Q: The target is L-seryl-tRNA(Sec) kinase isoform 2 from Neopterygii: MAAEEAAGVRRAPACLCVLCGLPATGKSTLARAVLCPAAQLGWRAAVVPYDELIPGQAFQTRAAEDGTRLQAMQTEWKLHRQAVLQGIDLFLKTPDVSAEQRSSCQIDGAAWERCIHLLLQQPGASDPSPSDRAPLVFLLDDNFYYPSMRYEVYQLARKYSLGFCQVYLHCDLESCISRNQSRPEPVPTEVIQEMVKRLEPPDPQRNSWEAQSISLNTADGSSKCDIQRVTELISSALRNPLSPVEDNTEQKVCQPPPLTPKSVSIRF

The starting binder is a nanobody: QVQLQESGGGLVQAGGSLRLSCAASGSVSNLNFITWYRQAPGKQREWVATMYGSKSTFYASSVEGRFTLSRDNAKNTVYLQMNSLKPEDTAVYYCNLFRRLAFYWGQGTQVTVSS

Co-folded model of the target and the binder:
Amino acid sequence: MAAEEAAGVRRAPACLCVLCGLPATGKSTLARAVLCPAAQLGWRAAVVPYDELIPGQAFQTRAAEDGTRLQAMQTEWKLHRQAVLQGIDLFLKTPDVSAEQRSSCQIDGAAWERCIHLLLQQPGASDPSPSDRAPLVFLLDDNFYYPSMRYEVYQLARKYSLGFCQVYLHCDLESCISRNQSRPEPVPTEVIQEMVKRLEPPDPQRNSWEAQSISLNTADGSSKCDIQRVTELISSALRNPLSPVEDNTEQKVCQPPPLTPKSVSIRF
Amino acid sequence: QVQLQESGGGLVQAGGSLRLSCAASGSVSNLNFITWYRQAPGKQREWVATMYGSKSTFYASSVEGRFTLSRDNAKNTVYLQMNSLKPEDTAVYYCNLFRRLAFYWGQGTQVTVSS
Repeated sequence: MAAEEAAGVRRAPACLCVLCGLPATGKSTLARAVLCPAAQLGWRAAVVPYDELIPGQAFQTRAAEDGTRLQAMQTEWKLHRQAVLQGIDLFLKTPDVSAEQRSSCQIDGAAWERCIHLLLQQPGASDPSPSDRAPLVFLLDDNFYYPSMRYEVYQLARKYSLGFCQVYLHCDLESCISRNQSRPEPVPTEVIQEMVKRLEPPDPQRNSWEAQSISLNTADGSSKCDIQRVTELISSALRNPLSPVEDNTEQKVCQPPPLTPKSVSIRF
Repeated sequence: QVQLQESGGGLVQAGGSLRLSCAASGSVSNLNFITWYRQAPGKQREWVATMYGSKSTFYASSVEGRFTLSRDNAKNTVYLQMNSLKPEDTAVYYCNLFRRLAFYWGQGTQVTVSS
């Protein structure tokens, strides 16, 4: 990747920013609130909204009616997450990839194109010039409960020498339940309680690849200070891109089954 | 090395039409991520339209229905057909190619729409 820069034109820095947290912690709201400050900093930023990229019918399989429905749904969720990262991978490697080629990877092609064209809609911070290096920022909006889910993003960032960072949003259980009950489509309280038990937040002490992480308590929503902390984290990640050389000490992170509370799909 | 050259700008009366060209030279195999921006004097550069991938086009709401993107792969050229032009379309128009995390800019072409 780094050796492929064209003569006279420099590669733009880019960052994959993972959002992690339980339902009702405000991940989508924070991601969207970052976009305006990002544009003011001259970044080309977009939210990658996993729940919009999942086609409604993608979770309906032939097996759904014969008693293997839960297993088929969990497999489709894993494939869907991998398909989103494949879409980013193809965008970074070969911009001549059509939505049809990506749709064989089980994501909504129209939603993908809407999401990504917003990235290209940003003109950058300066007058047109051959040295335009305005950074690209992808805000990955999903729950990312397990290290294995976040590690897949980290590996993609390594492949292309990108910045990688994570924002963990949390609030105490009482605040999460209260905020959730005020939502138009509340998640059942039982589901939130189960997810608290299963969540494995970013842990830089155990996983050095998670060093670029911050935690935000969002019980009272996200403040201007919180948004600034996120943009500072992204700025740092942009200045410290990952090495493209694959780490030979890479550990296979055990992938537990996806958190699927009792056959109810969770939308966040 | 990739170079972009815009052409087709000029002076036109309101209601008229122009076709801008963005021709690419150098080692480029396709023009699937071409974006047009425009910048009026004293204003920030704004997005106009994007050709994304092989099939998808997107337009700013201010130009949708009036502007159309097309391409000629044999000439490595993307076109912006601008119809029903208005004085507020007056600007320098720039094309931009995104490829492998790099942004390539043309030098711009002036469009002036008189009332």

Where does it sit?

A: Numbering each chain sequentially, CDR3 meets target Val9, Arg11 and Ala12 and a hydrophobic patch of Phe91, Leu120 and Leu136. CDR1 lies near target Asp96, while CDR2 and the framework follow the target from Glu113 onward. All structures and binding effects here are computed, and none has been measured.

Q: Take that design as the template. Does Phe98→Leu with Ala102→Val favour or disfavour binding?

A: It is predicted to favour binding, and this variant becomes the template. In CDR3, Leu98 keeps target Phe91 but gives up Leu120 and Leu136. Val102 rests against target Val9 and Arg11, where alanine only grazed the loop, and binder Leu101 gains target Ala14. Fuller packing along the loop may help, though neither substitution is tested alone.

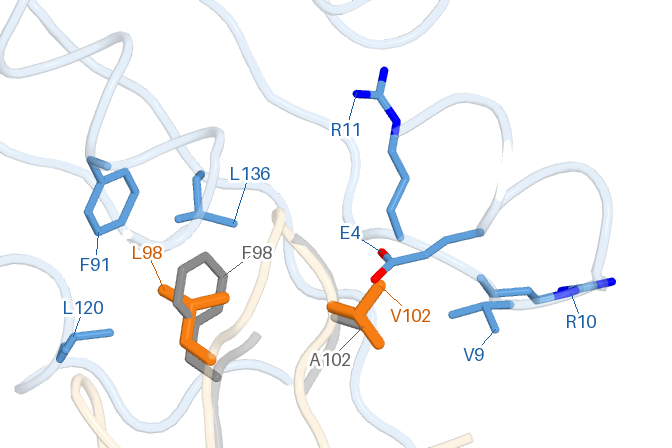
Phe98→Leu and Ala102→Val near target Val9, Arg11 and Phe91, with old side chains gray, new ones orange and target residues blue. In every panel, a dashed line is a polar contact in that particular model; a bond that most other predictions lack is treated as absent in the text.

Q: Does Phe58→Asn with Leu98→Ile hurt binding?

A: Yes, predicted binding suffers badly. In the template, CDR2's Phe58 lies against target Glu113 and His117, and Leu98 against target Phe91. The variant has no reliable placement, so the lost ring and isoleucine's different branching are only possible causes.

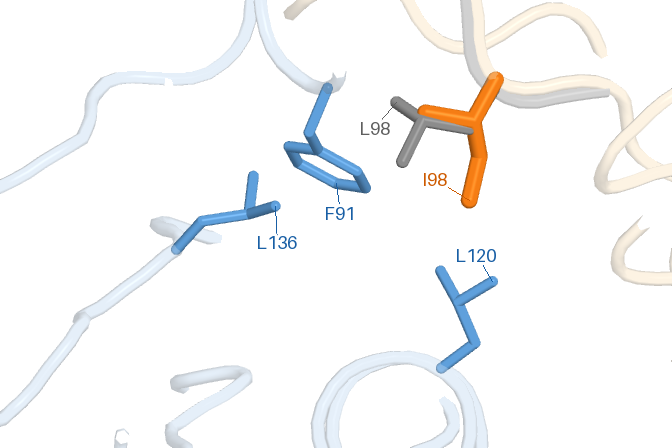
Leu98→Ile laid onto the template's pose, near target Phe91, Leu120 and Leu136.

Q: Is Arg100→Asn with Val102→Ala a gain, a loss or neutral?

A: A predicted loss. CDR3's Arg100 forms a salt bridge with target Glu4 and a hydrogen bond to the Lys93 backbone; Asn100 instead bonds through its own backbone to target Arg11. Ala102 loses valine's packing, so either substitution could contribute.

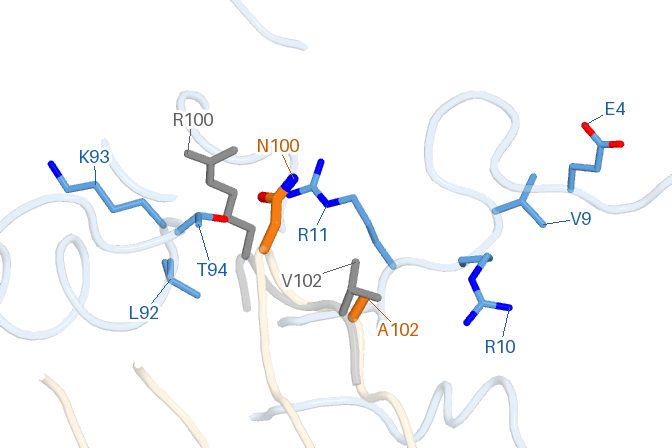
Arg100→Asn and Val102→Ala near target Glu4, Val9, Arg11 and Lys93.

Q: What happens to binding with Ser29→His and Asn30→Asp?

A: It is expected to stay put, and the template stands. In CDR1, Ser29 only brushes target Asp96, and histidine finds no stable partner. Asp30 loses asparagine's hydrogen bonds to target Asp96 and the Pro95 backbone, suggesting that they matter little.

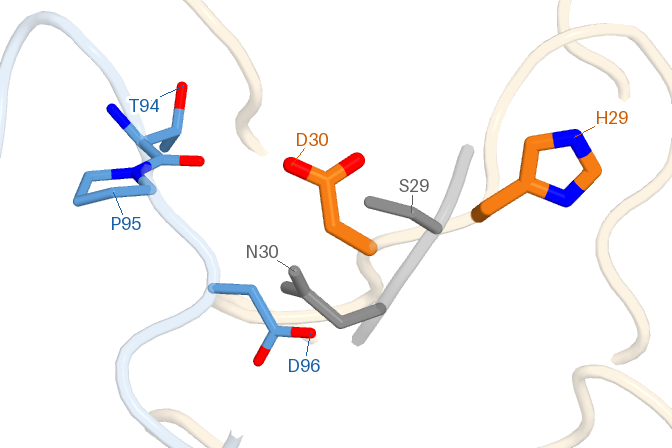
Ser29→His and Asn30→Asp beside target Thr94, Pro95 and Asp96.

Q: Does Arg99→Tyr with Arg100→Gly favour or disfavour binding?

A: It disfavours binding in the prediction. Both CDR3 salt bridges to target Glu4 disappear. Tyr99 meets target Pro95, but Gly100 makes scant contact and binder Leu101 loses target Ala14. The ring probably cannot make up for positive charge removed beside an acidic residue.

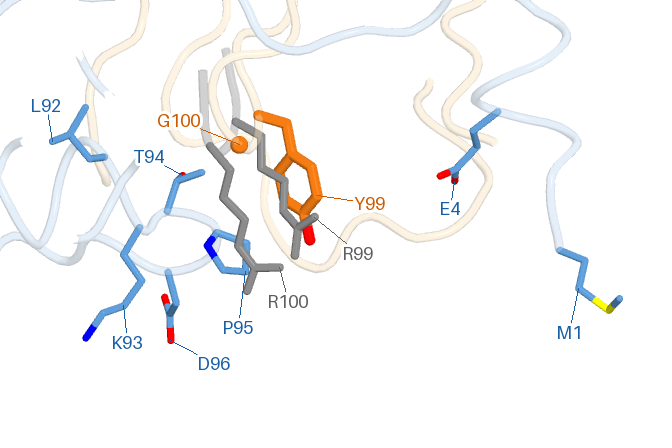
Arg99→Tyr and Arg100→Gly near target Glu4, Lys93 and Pro95.

Q: Does Arg99→Trp with Phe103→Val hurt binding?

A: Yes, severely, as modelled. The template's Arg99 pairs with target Glu4, and CDR3's Phe103 nestles among target Ala12, Arg44, Asp132 and Leu136. Tryptophan lacks the charge and valine may be too small for that space, but the variant's position is too uncertain to tell.

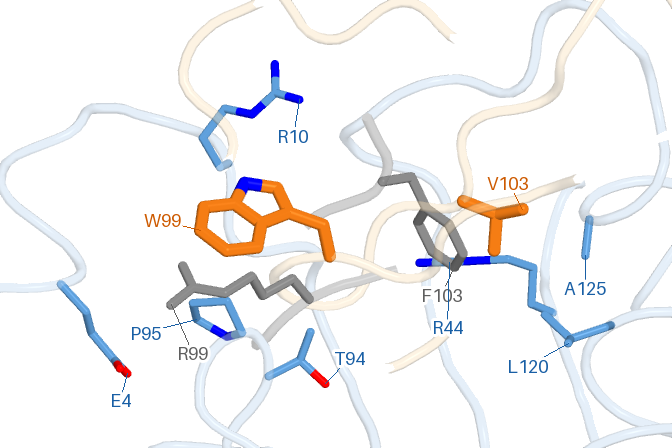
Arg99→Trp and Phe103→Val near target Glu4, Arg44 and Pro95.

Q: How would you label Ser29→Lys with Val102→Gln: gain, loss or neutral?

A: A large predicted loss. Lys29 has no lasting contact where serine had hardly any. Gln102 keeps valine's partners, target Val9 and Arg11, and adds Arg10. These contacts do not explain the drop.

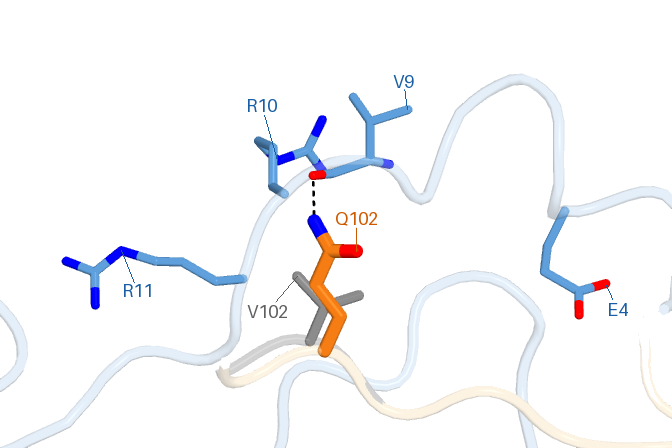
Val102→Gln beside target Val9, Arg10 and Arg11.

Q: What happens with Asn30→Met and Tyr52→Phe?

A: Predicted binding goes up, and both substitutions enter the template. In CDR2, Phe52 gives up tyrosine's hydrogen bond to target Trp112, keeps Glu113 and Ile116, and adds His117. Met30 loses asparagine's hydrogen bonds and has no steady partner here. A plain ring may fit this helix better, although the credit cannot be divided.

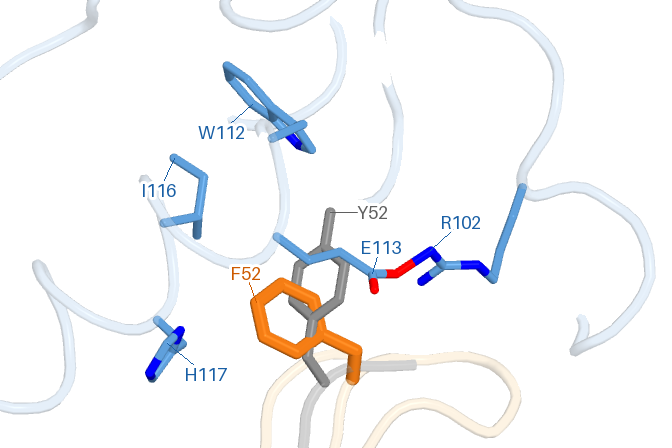
Tyr52→Phe near target Trp112, Glu113, Ile116 and His117.

Q: Is Arg100→Trp with Val102→Gly favourable or unfavourable for binding?

A: Strongly unfavourable, by prediction. In this template, Arg100 hydrogen-bonds through its backbone to target Thr94, and Val102 leans on target Val9 and Arg11. No dependable arrangement emerges for the variant. Tryptophan may crowd the site, while glycine removes packing and could loosen CDR3.

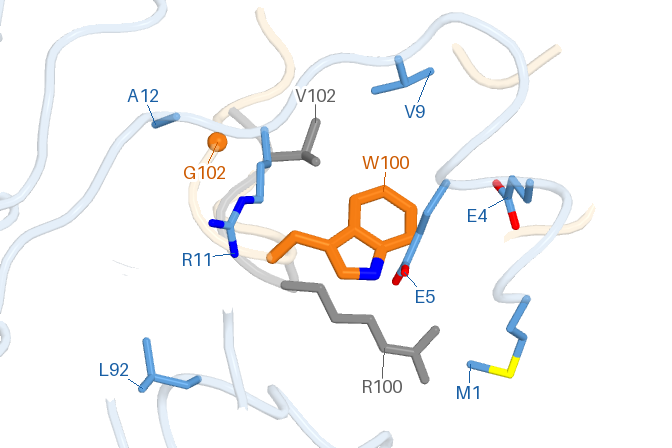
Arg100→Trp and Val102→Gly laid onto the template's pose, near target Glu4, Val9 and Arg11.

Q: Does Arg99→Lys with Leu101→Gly hurt binding?

A: Yes, the computed loss is large. The template's Arg99 touches target Thr94. CDR3's Leu101 fits among target Arg11, Ala14, Leu92 and Leu136, and pairs backbone to backbone with Ala12. Since lysine preserves the charge, the missing leucine is the likelier cause, but it is not isolated and the variant cannot be placed reliably.

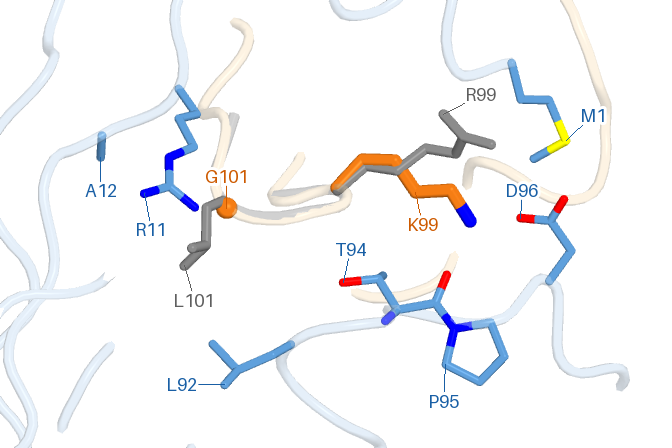
Arg99→Lys and Leu101→Gly laid onto the template's pose, near target Ala12, Leu92 and Thr94.

Q: Gain, loss or neutral for Thr50→Lys with Leu98→Glu?

A: A heavy predicted loss. CDR2's Thr50 skims target Leu120, and Leu98 meets target Phe91. The variant's contacts are unresolved, but both substitutions would bring charges to a hydrophobic surface, where shedding their water is probably costly.

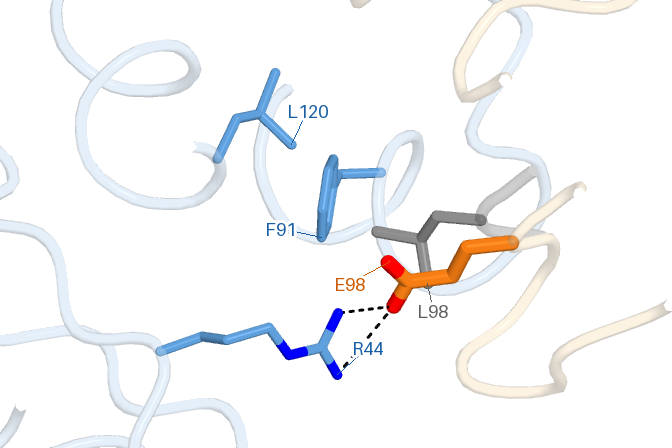
Leu98→Glu near target Arg44, Phe91 and Leu120.

Q: What happens to binding with Phe58→Tyr alone?

A: It is expected to go down. Tyr58 keeps target His117 and swaps packing against Glu113 for a hydrogen bond. Binder Phe33 shifts from target Thr94 to Ile116, and framework Arg45 loses its packing against target Pro123. The new bond apparently does not repay the rearrangement.

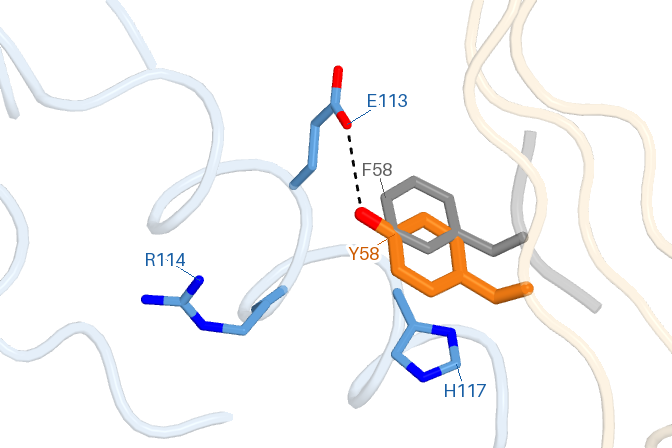
Phe58→Tyr beside target Glu113, Arg114 and His117.

Q: Does Phe33→Tyr favour or disfavour binding?

A: It favours modelled binding and joins the template. This CDR1 ring retains target Phe91, Thr94 and Leu120 and also reaches Ile116. Binder Arg100 gains a salt bridge to target Asp96, while binder Gln39 loses target Pro128. The longer side chain may span the patch more fully.

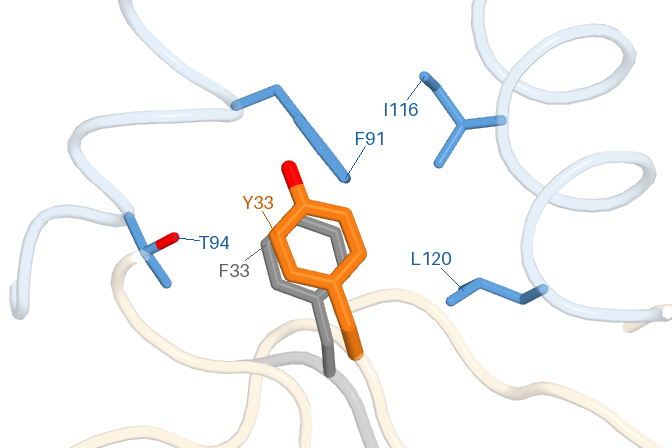
Phe33→Tyr among target Phe91, Thr94, Ile116 and Leu120.

Q: Does Leu98→Asn with Tyr104→Asp hurt binding?

A: Yes, predicted binding falls sharply. In the template's CDR3, Leu98 contacts target Phe91 and Leu120, and Tyr104 covers target Val9. The variant finds no convincing fit, plausibly because small polar side chains suit those hydrophobic partners poorly.

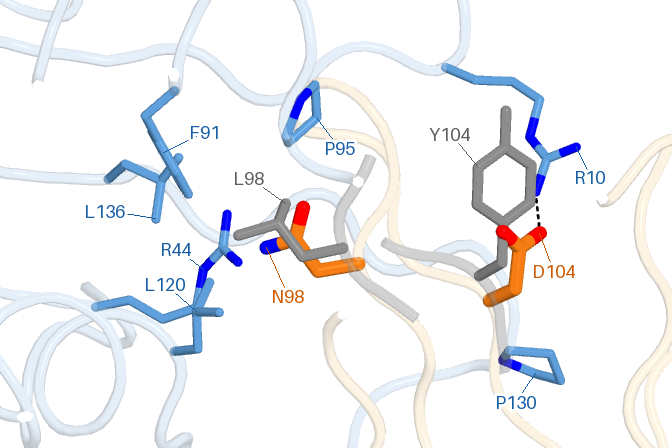
Leu98→Asn and Tyr104→Asp near target Arg10, Phe91 and Leu120.

Q: Which design comes out best overall?

A: The one carrying Asn30→Met, Phe33→Tyr, Tyr52→Phe, Phe98→Leu and Ala102→Val, which is predicted to bind far better than the start: QVQLQESGGGLVQAGGSLRLSCAASGSVSMLNYITWYRQAPGKQREWVATMFGSKSTFYASSVEGRFTLSRDNAKNTVYLQMNSLKPEDTAVYYCNLLRRLVFYWGQGTQVTVSS

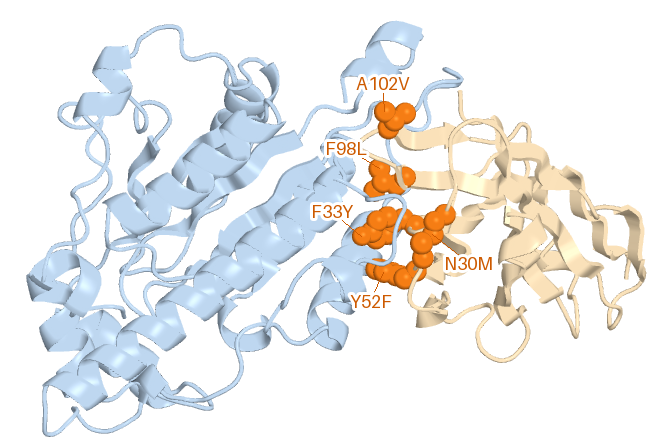
The final complex, with the target pale blue, the binder pale orange and side chains that differ from the start as orange spheres.

Q: What does this target want from a binder?

A: The predictions favour hydrophobic coverage of target Phe91 and Leu120 by binder Tyr33 and Leu98, and plain aromatic rings at binder positions 52 and 58 along the helix bearing His117. In CDR3, they favour Leu101, Val102, Phe103 and Tyr104 around the target's Val9 to Ala14 stretch, with arginines at 99 and 100 facing target Glu4 and Asp96.

They disfavour variants that put polar or charged residues at binder position 98, introduce glycine into CDR3, shrink Phe103 or replace the arginines, though that evidence comes from paired substitutions. Hydrogen bonds alone are a poor guide: an added hydroxyl helps predicted binding at position 33, where the ring's packing extends, and hurts it at 58, where a hydrogen bond replaces packing.